# A minibinder for bacterial phosphoglycolate phosphatase

## The starting design

The starting design is a helical, 94-residue minibinder directed at a bacterial phosphoglycolate phosphatase. Every structure and binding outcome described here comes from computational prediction, not measurement.

Target sequence: MSRKKFLLFDNDGVLVETENWYYEANVKALAEIDIELTFDVYMEIMARGGTAWEVARAQNISEEIITKKREQRDVYYREFIRTEHIEIYGVVETLEELKKEYSMGIITTARRVDFDLIHNDRDIIKFMDFSLCVEEYPRSKPHPDPYLAGMKKFNASKDECLVIEDSQRGLSSAVNAEIECAIVENEFTKTHDFSKATYNIKKFSDLPELLRIVS

Starting binder sequence: GLSPESQELFDDVMRRLAKFLPKNPELAAAYAKFLKSVAESGGPSPEQVLKFMKALLSYAEDAVEAQHFRGEPDPAMEELVRSIKRFLANMEAQ

Here is the predicted structure of the unmutated complex.
């Protein structure tokens, strides 16, 4: 049985929680034009690959106003990420424990500029050997390319790696790369199909115990 | 009419838009609506062109946003957005 040596982490929903602040940024921008965006409506839209601006269009808001509010929403989002608490309880402490036995890297679909904003003045990157952003691999999730690139950075075999993800798209990427994947529960992806996951954990801090069992 | 510079920027937008017309219903509908309004009035006015470009921008930015969230960025769609913004900035400067 191969011992796991290398951990490949997704960023959003695994190491930090940014989706809540993206939702809040949309809520704030839409409220300025008297449009309510409830969590259930937001989740339905995101699940089918749409944008919150569908709610504005349903209220006959002009595309010109939508363009302006999209820009304002992006300003609100960046401010929230810079100033608000996006840390997930227990992540830093768990990474501190895992560093003693594992080499770790981040594989994200975020652009480098957004990734750097997320991690500016935060204590997560210091545990990582590398981070790969969307610019640094040819095809994004659900293609295997991101996790194959991470494995290559470690000069590792597939049996030595474990992917940690929170989404169906990320799970598919790991499955297509033939790397085992642990899904960590996340409120924003609770309706995703995780039937192909190798492991399921309720919280990030369960990871050390999982690794003791499967290594 | 458009100035020679504005015409060149418009033509660049149209070349980039063409690849998305078969696959993006919202962009295709915006284009069809523009063509219909031009046909009914006998020629493009600056107002018609501006309205068209603003609609294109909004729908192209939607596509970029959705693609980013799916982790499937499309550099060609991003170039379309940039080309529309260059045209609009040029028109505003005049």
């Amino acid at each position: 049985m191969s011992r796991k040596k290398f951990l490949l982490f997704d960023n959003d929903g695994v190491l930090v929680e940014t989706e809540n602040w993206y939702y809040e940024a949309n809520v704030k921008a839409l409220a300025e034009i008297d449009i309510e965006l409830t969590f259930d409506v937001y989740m339905e839209i995101m699940a089918r690959g749409g944008t919150a601006w569908e709610v504005a269009r349903a209220q006959n808001i002009s595309e010109e106003i939508i363009t302006k509010k999209r820009e304002q929403r992006d300003v609100y989002y960046r401010e929230f990420i810079r100033t608000e608490h996006i840390e997930i309880y227990g992540v830093v402490e768990t990474l501190e424990e895992l560093k003693k036995e594992y080499s770790m890297g981040i594989i994200t679909t975020a652009r480098r500029v957004d990734f750097d904003l997320i991690h500016n003045d935060r204590d997560i990157i210091k545990f990582m050997d590398f981070s790969l952003c969307v610019e640094e691999y040819p095809r994004s999730k659900p293609h295997p390319d991101p996790y194959l690139a991470g494995m290559k950075k470690f000069n590792a075999s597939k049996d030595e790696c474990l992917v940690i993800e929170d989404s169906q798209r990320g799970l598919s990427s790991a499955v297509n790369a033939e790397i085992e994947c642990a899904i960590v529960e996340n409120e924003f992806t609770k309706t995703h199909d995780f039937s192909k996951a190798t492991y399921n954990i309720k919280k990030f801090s369960d990871l050390p115990e999982l690794l003791r069992i499967v290594s | 009419g458009l100035s020679p510079e504005s015409q060149e920027l418009f033509d660049d937008v149209m070349r980039r838009l063409a690849k998305f017309l078969p696959k993006n219903p919202e962009l295709a509908a915006a284009y069809a609506k523009f063509l219909k309004s031009v046909a009914e009035s006998g020629g493009p006015s600056p107002e018609q062109v501006l309205k068209f470009m603003k609609a294109l921008l909004s729908y192209a930015e939607d596509a970029v946003e959705a693609q980013h969230f799916r982790g499937e960025p499309d550099p060609a769609m991003e170039e379309l957005v940039r080309s529309i913004k260059r045209f609009l900035a040029n028109m505003e400067a005049q």

The binder sits on the target mainly through helix 3. Its Glu61, Asp62 and Glu65 face a basic patch formed by target Arg57, Arg70 and Arg73, while its Lys54, Ser58 and Tyr59 reach target Glu63 and Glu64. The following loop lies against target Val134, Ser140 and Arg169, and Glu78 on binder helix 4 pairs with target Arg111.

Each candidate is built from and compared with the baseline, the best design up to that point.

## Helix 3 and the basic patch

The first candidate is Tyr59→Arg + Ala66→Val. Binder Tyr59 rests against target Arg57 and Glu63, hydrogen-bonding to the latter, while Ala66 only grazes target Gly49 and Thr51. The predicted outcome for engagement of the target is an improvement, and this becomes the baseline. Arg59 forms a salt bridge with Glu63, despite lying against the like-charged Arg57, and Val66 packs against Gly49. Either the charge pair or the closer fit could account for the gain.

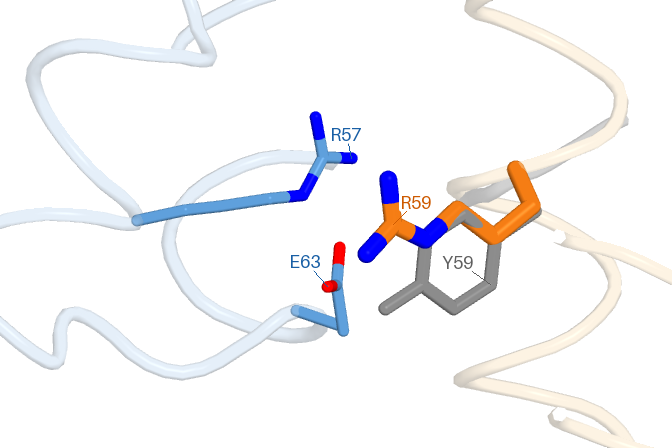
Tyr59→Arg beside target Arg57 and Glu63, with the old side chain in gray, the new one in orange and target residues in blue. Dashes in these pictures mark polar contacts in a single prediction; the text counts only contacts that most of the models share.

Glu65→Ile replaces a binder residue that hydrogen-bonds to target Tyr22 and Trp53, packs against Tyr22 and Thr51, and forms salt bridges with target Arg70 and Arg73. The substitution greatly reduces predicted affinity. No reliable binding pose emerges, probably because a hydrocarbon side chain cannot satisfy any of those polar partners.

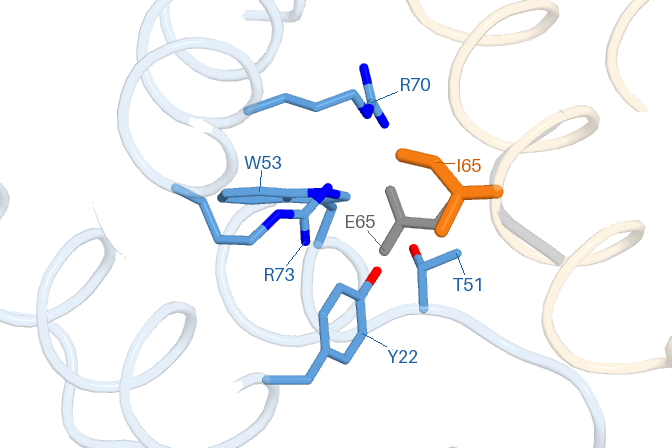
Glu65→Ile, overlaid on the earlier pose, with target Tyr22, Thr51, Trp53, Arg70 and Arg73.

Glu65→Asp keeps the charge within that same network but shortens the side chain by one carbon. Binding-wise, the variant is predicted to be severely impaired. Asp65 retains the hydrogen bonds and both salt bridges, so the contacts explain little. It does stop packing on target Tyr22, and binder Arg82 comes near target Arg111, which may mean that the shorter acid reaches its partners at a cost to the overall fit.

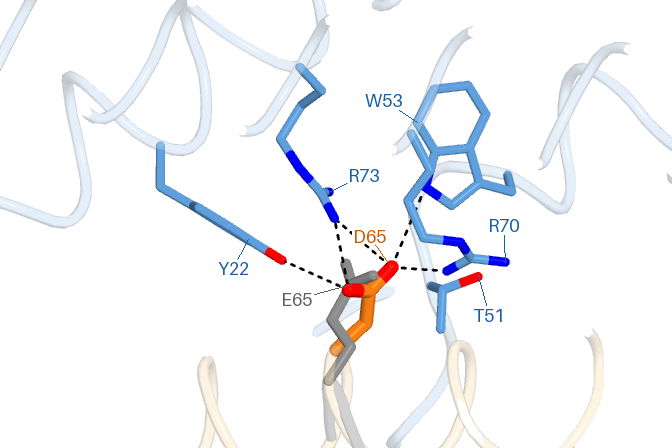
Glu65→Asp among target Tyr22, Thr51, Trp53, Arg70 and Arg73.

Arg59→Asn + Asp62→Glu alters two charged binder residues: Arg59 pairs with target Glu63, while Asp62 lies on target Thr51 and bridges target Arg57 and Arg70. When you put both into the binder, predicted affinity falls. Asn59 hydrogen-bonds to Arg57, and Glu62 packs against target Thr51, Trp53 and Arg70, but neither forms a salt bridge. The pose shifts, and binder Lys54 loses target Glu64. The missing charge pairs are a likely cause, though the two substitutions cannot be judged separately.

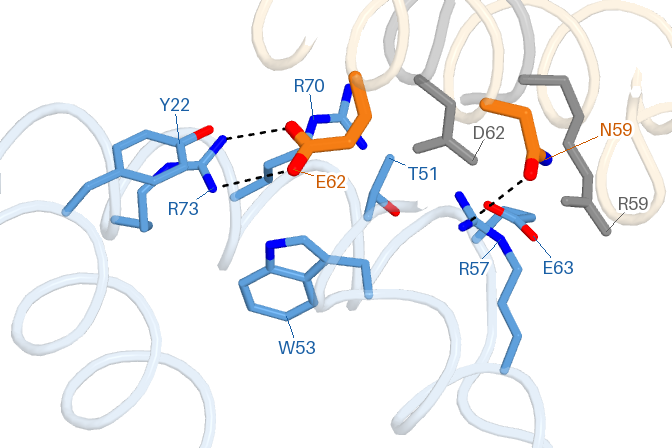
Arg59→Asn + Asp62→Glu near target Arg57, Glu63 and Arg70.

## The loop and the flanks of helix 3

Gly71→Asn adds a side chain to a binder loop residue whose backbone hydrogen-bonds to target Ser140. The takeaway is that predicted binding deteriorates. Asn71 keeps that bond and adds one to target Thr109, but binder Pro73 comes away from target Val134. The loop may depend on glycine's small size or backbone freedom to settle properly.

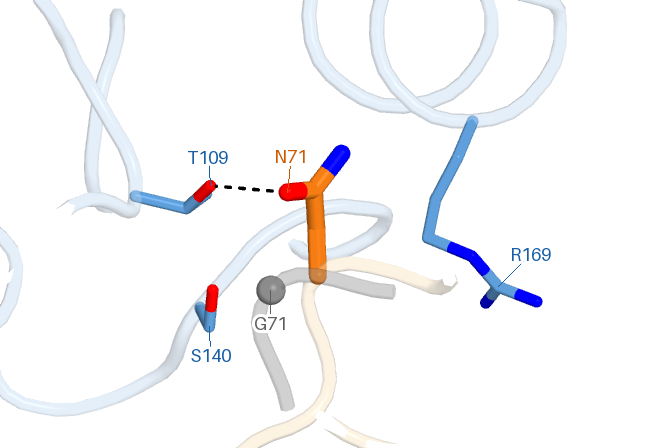
Gly71→Asn with target Thr109, Ser140 and Arg169.

Glu61→Leu removes a binder acid that both packs against target Arg70 and forms a salt bridge with it. Versus the baseline, this variant is predicted to be the stronger binder, and it is carried forward. Leu61 keeps the packing without the charge. Arginine has a nonpolar stretch that leucine can cover, and binder Asp62 and Glu65 already pair with this one, so a third acid may cost more to desolvate than it returns.

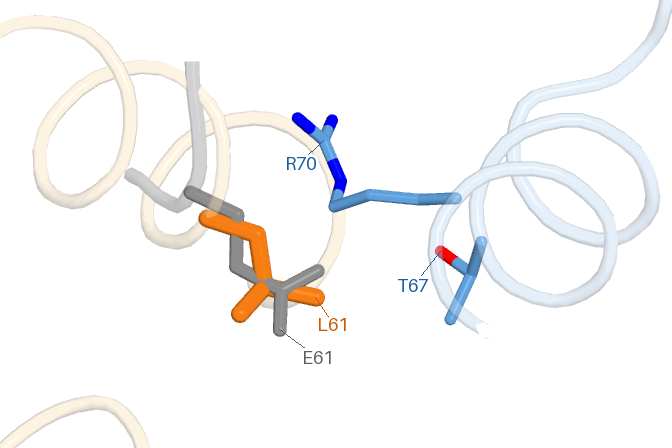
Glu61→Leu beside target Thr67 and Arg70.

Val66→Gln + Gly71→Ser changes the binder residues that lie against target Gly49 and bond to target Ser140, respectively. The computed outcome for engagement is a loss. Gln66 packs on target Thr51 instead, and Ser71 preserves the backbone bond, but binder Glu72 loses its salt bridge to target Arg169. A loop that prefers glycine would again fit, although Gln66 may also contribute.

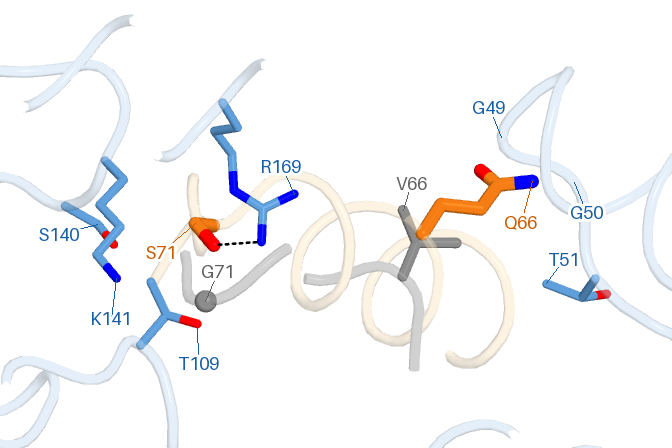
Val66→Gln + Gly71→Ser near target Gly49, Thr51, Ser140 and Arg169.

Leu57→Phe enlarges a binder residue that just brushes target Thr67. The substitution is roughly neutral for predicted affinity, so the baseline keeps leucine. The ring does pack against Thr67, but this peripheral contact apparently adds little.

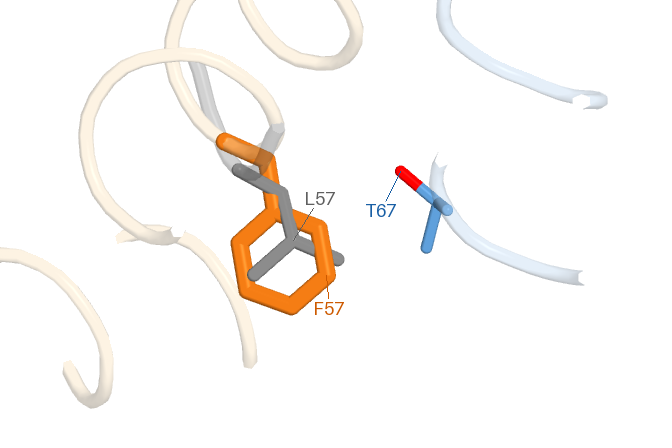
Leu57→Phe next to target Thr67.

## Along the length of helix 3

Lys51→Glu + Phe69→His pairs binder Lys51, which has no lasting target contact, with Phe69, which in the baseline lies against target Glu19 and Met46. Binding-wise, the variant is predicted to be improved, and it becomes the baseline. His69 hydrogen-bonds to Glu19 and packs on target Tyr22, Glu51 stays clear of the target, and binder Arg59 loses its salt bridge to target Glu63. A polar ring plausibly suits a site with both an acid and an aromatic, but an indirect effect of Glu51 cannot be excluded.

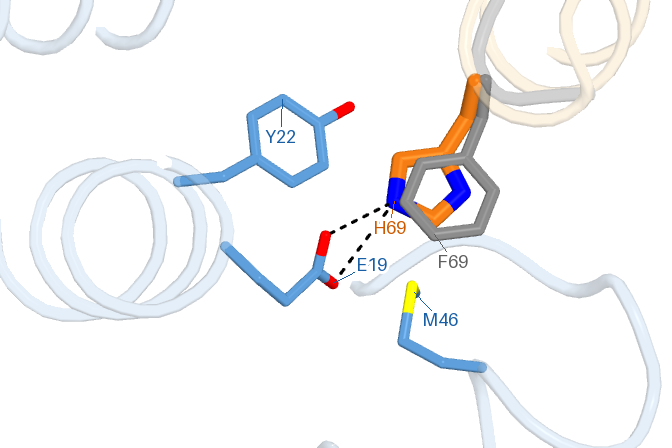
Phe69→His with target Glu19, Tyr22 and Met46.

Ala55→His + Asp62→Asn enlarges binder Ala55, which scarcely reaches target Glu63, and neutralizes the acid bridging target Arg57 and Arg70. With both in the binder, predicted affinity falls sharply. The complex has no dependable pose. Losing the two salt bridges is a reasonable explanation, though crowding by His55 is also possible.

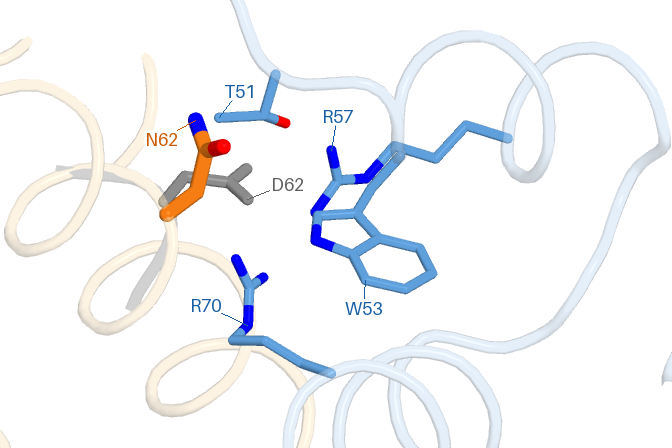
Asp62→Asn, overlaid on the earlier pose, with target Thr51, Trp53, Arg57 and Arg70.

Leu61→Ile + Glu65→Arg reshapes the binder residue covering target Arg70 and reverses the charge held among target Tyr22, Trp53, Arg70 and Arg73. Here the takeaway is that predicted binding deteriorates drastically. No credible pose is found. Arg65 would face two target arginines, making repulsion a likely factor, while the effect of Ile61 alone is unknown.

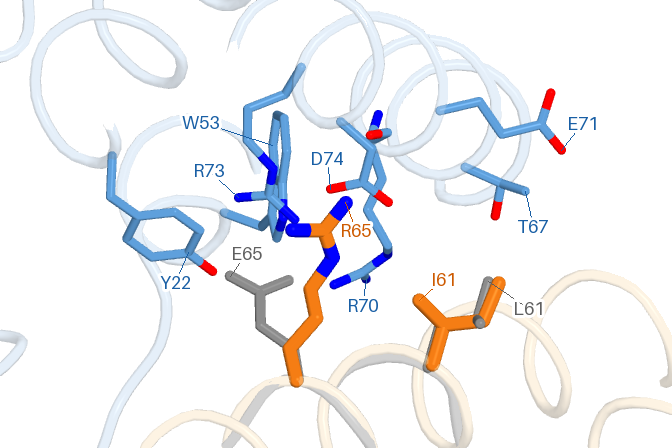
Leu61→Ile + Glu65→Arg, overlaid on the earlier pose, near target Tyr22, Trp53, Arg70 and Arg73.

Ser58→Gln lengthens a binder residue that hydrogen-bonds to target Arg57 and Glu63 and, through a backbone bond, to target Arg70. Versus the baseline, the variant is expected to be a much weaker binder. Gln58 still touches Glu63 but trades all three bonds for one to target Thr67, and binder Lys54 loses target Glu64. Small gains elsewhere evidently do not compensate, suggesting that this site needs serine's short reach.

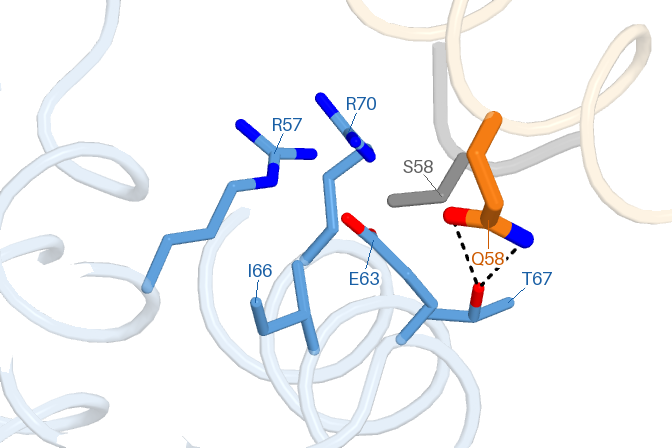
Ser58→Gln among target Arg57, Glu63, Ile66, Thr67 and Arg70.

## Around the end of helix 3

Arg70→Glu reverses the charge of binder Arg70, whose backbone hydrogen-bonds to the like-charged target Arg169. The predicted outcome for engagement is essentially no change, and the baseline stands. Glu70 keeps the backbone bond and removes the like-charge pairing, but forms no salt bridge of its own. The backbone seems to matter more here than the side chain.

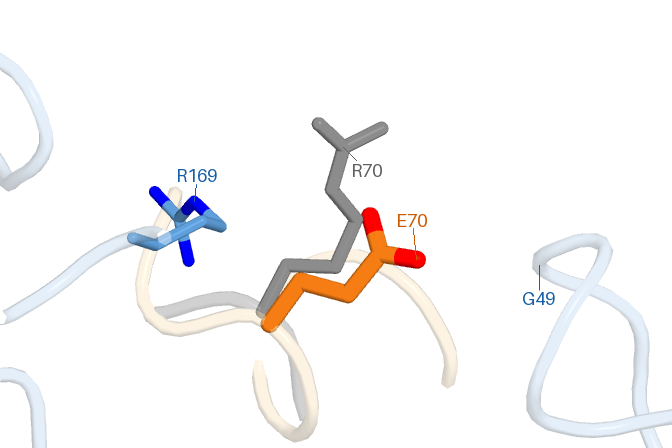
Arg70→Glu on the binder, with target Gly49 and Arg169.

Ser58→Lys + Arg70→Tyr replaces the binder serine bonded to target Arg57, Glu63 and Arg70, along with the arginine beside target Arg169. Together, the substitutions strongly reduce predicted affinity. Lys58 loses the hydrogen bonds and sets a positive charge against Arg57. Tyr70 keeps its backbone bond, packs on target Gly49 and hydrogen-bonds to the backbone of target Met46. Given the result with glutamine, position 58 is the likelier cause, although this pair does not isolate it.

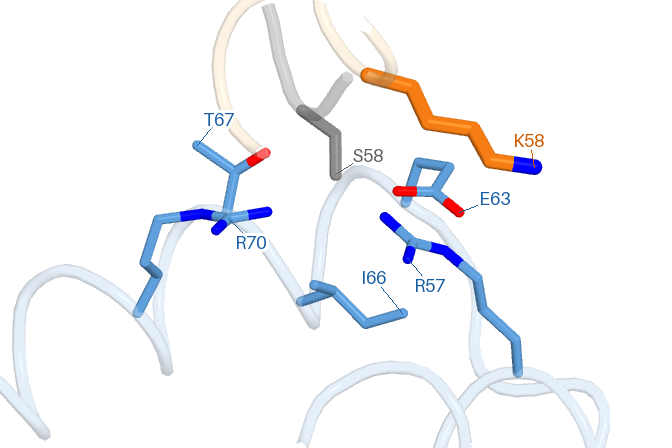
Ser58→Lys among target Arg57, Glu63, Ile66, Thr67 and Arg70.

His69→Arg + Arg70→Phe changes the binder's contact with target Glu19 and Tyr22 and its neighbor beside target Arg169. Binding-wise, the variant is predicted to be about unchanged, and it is not adopted. Arg69 forms a salt bridge with Glu19 while staying on Tyr22, and Phe70 packs against target Met46 and Gly49. However, both the backbone bond and binder Glu72's salt bridge to Arg169 disappear, so gains and losses may cancel.

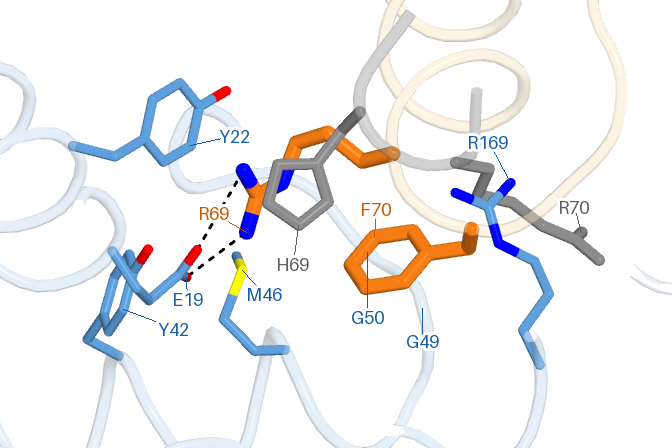
His69→Arg + Arg70→Phe near target Glu19, Tyr22, Met46, Gly49 and Arg169.

## The resulting design

The best design carries Lys51→Glu + Tyr59→Arg + Glu61→Leu + Ala66→Val + Phe69→His. It is predicted to bind far better than the starting design, with a confidently modelled interface.

Final binder sequence: GLSPESQELFDDVMRRLAKFLPKNPELAAAYAKFLKSVAESGGPSPEQVLEFMKALLSRALDAVEVQHHRGEPDPAMEELVRSIKRFLANMEAQ

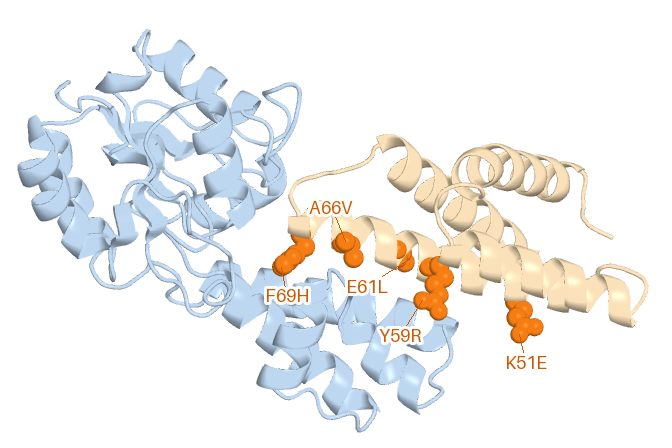
The final complex, with the target in pale blue, the binder in pale orange and side chains that differ from the start as orange spheres.

## What the target wants

The predictions favor two acids of particular length on binder helix 3: Glu65 against target Tyr22, Trp53, Arg70 and Arg73, and, on evidence from paired substitutions, Asp62 between target Arg57 and Arg70. They also favor a small hydrogen-bonding Ser58, a nonpolar Leu61 over target Arg70, and Gly71 in the loop.

Binder Arg59, Val66 and a polar His69 facing target Glu19 belong to the favored design, though each arrives with a second substitution. Binder positions 57 and 70 appear more tolerant.

The predictions argue against shortening, neutralizing or reversing the binder's two central acids, placing a long residue at position 58, or adding a side chain at 71. New contacts elsewhere do not appear to make up for disturbing these positions.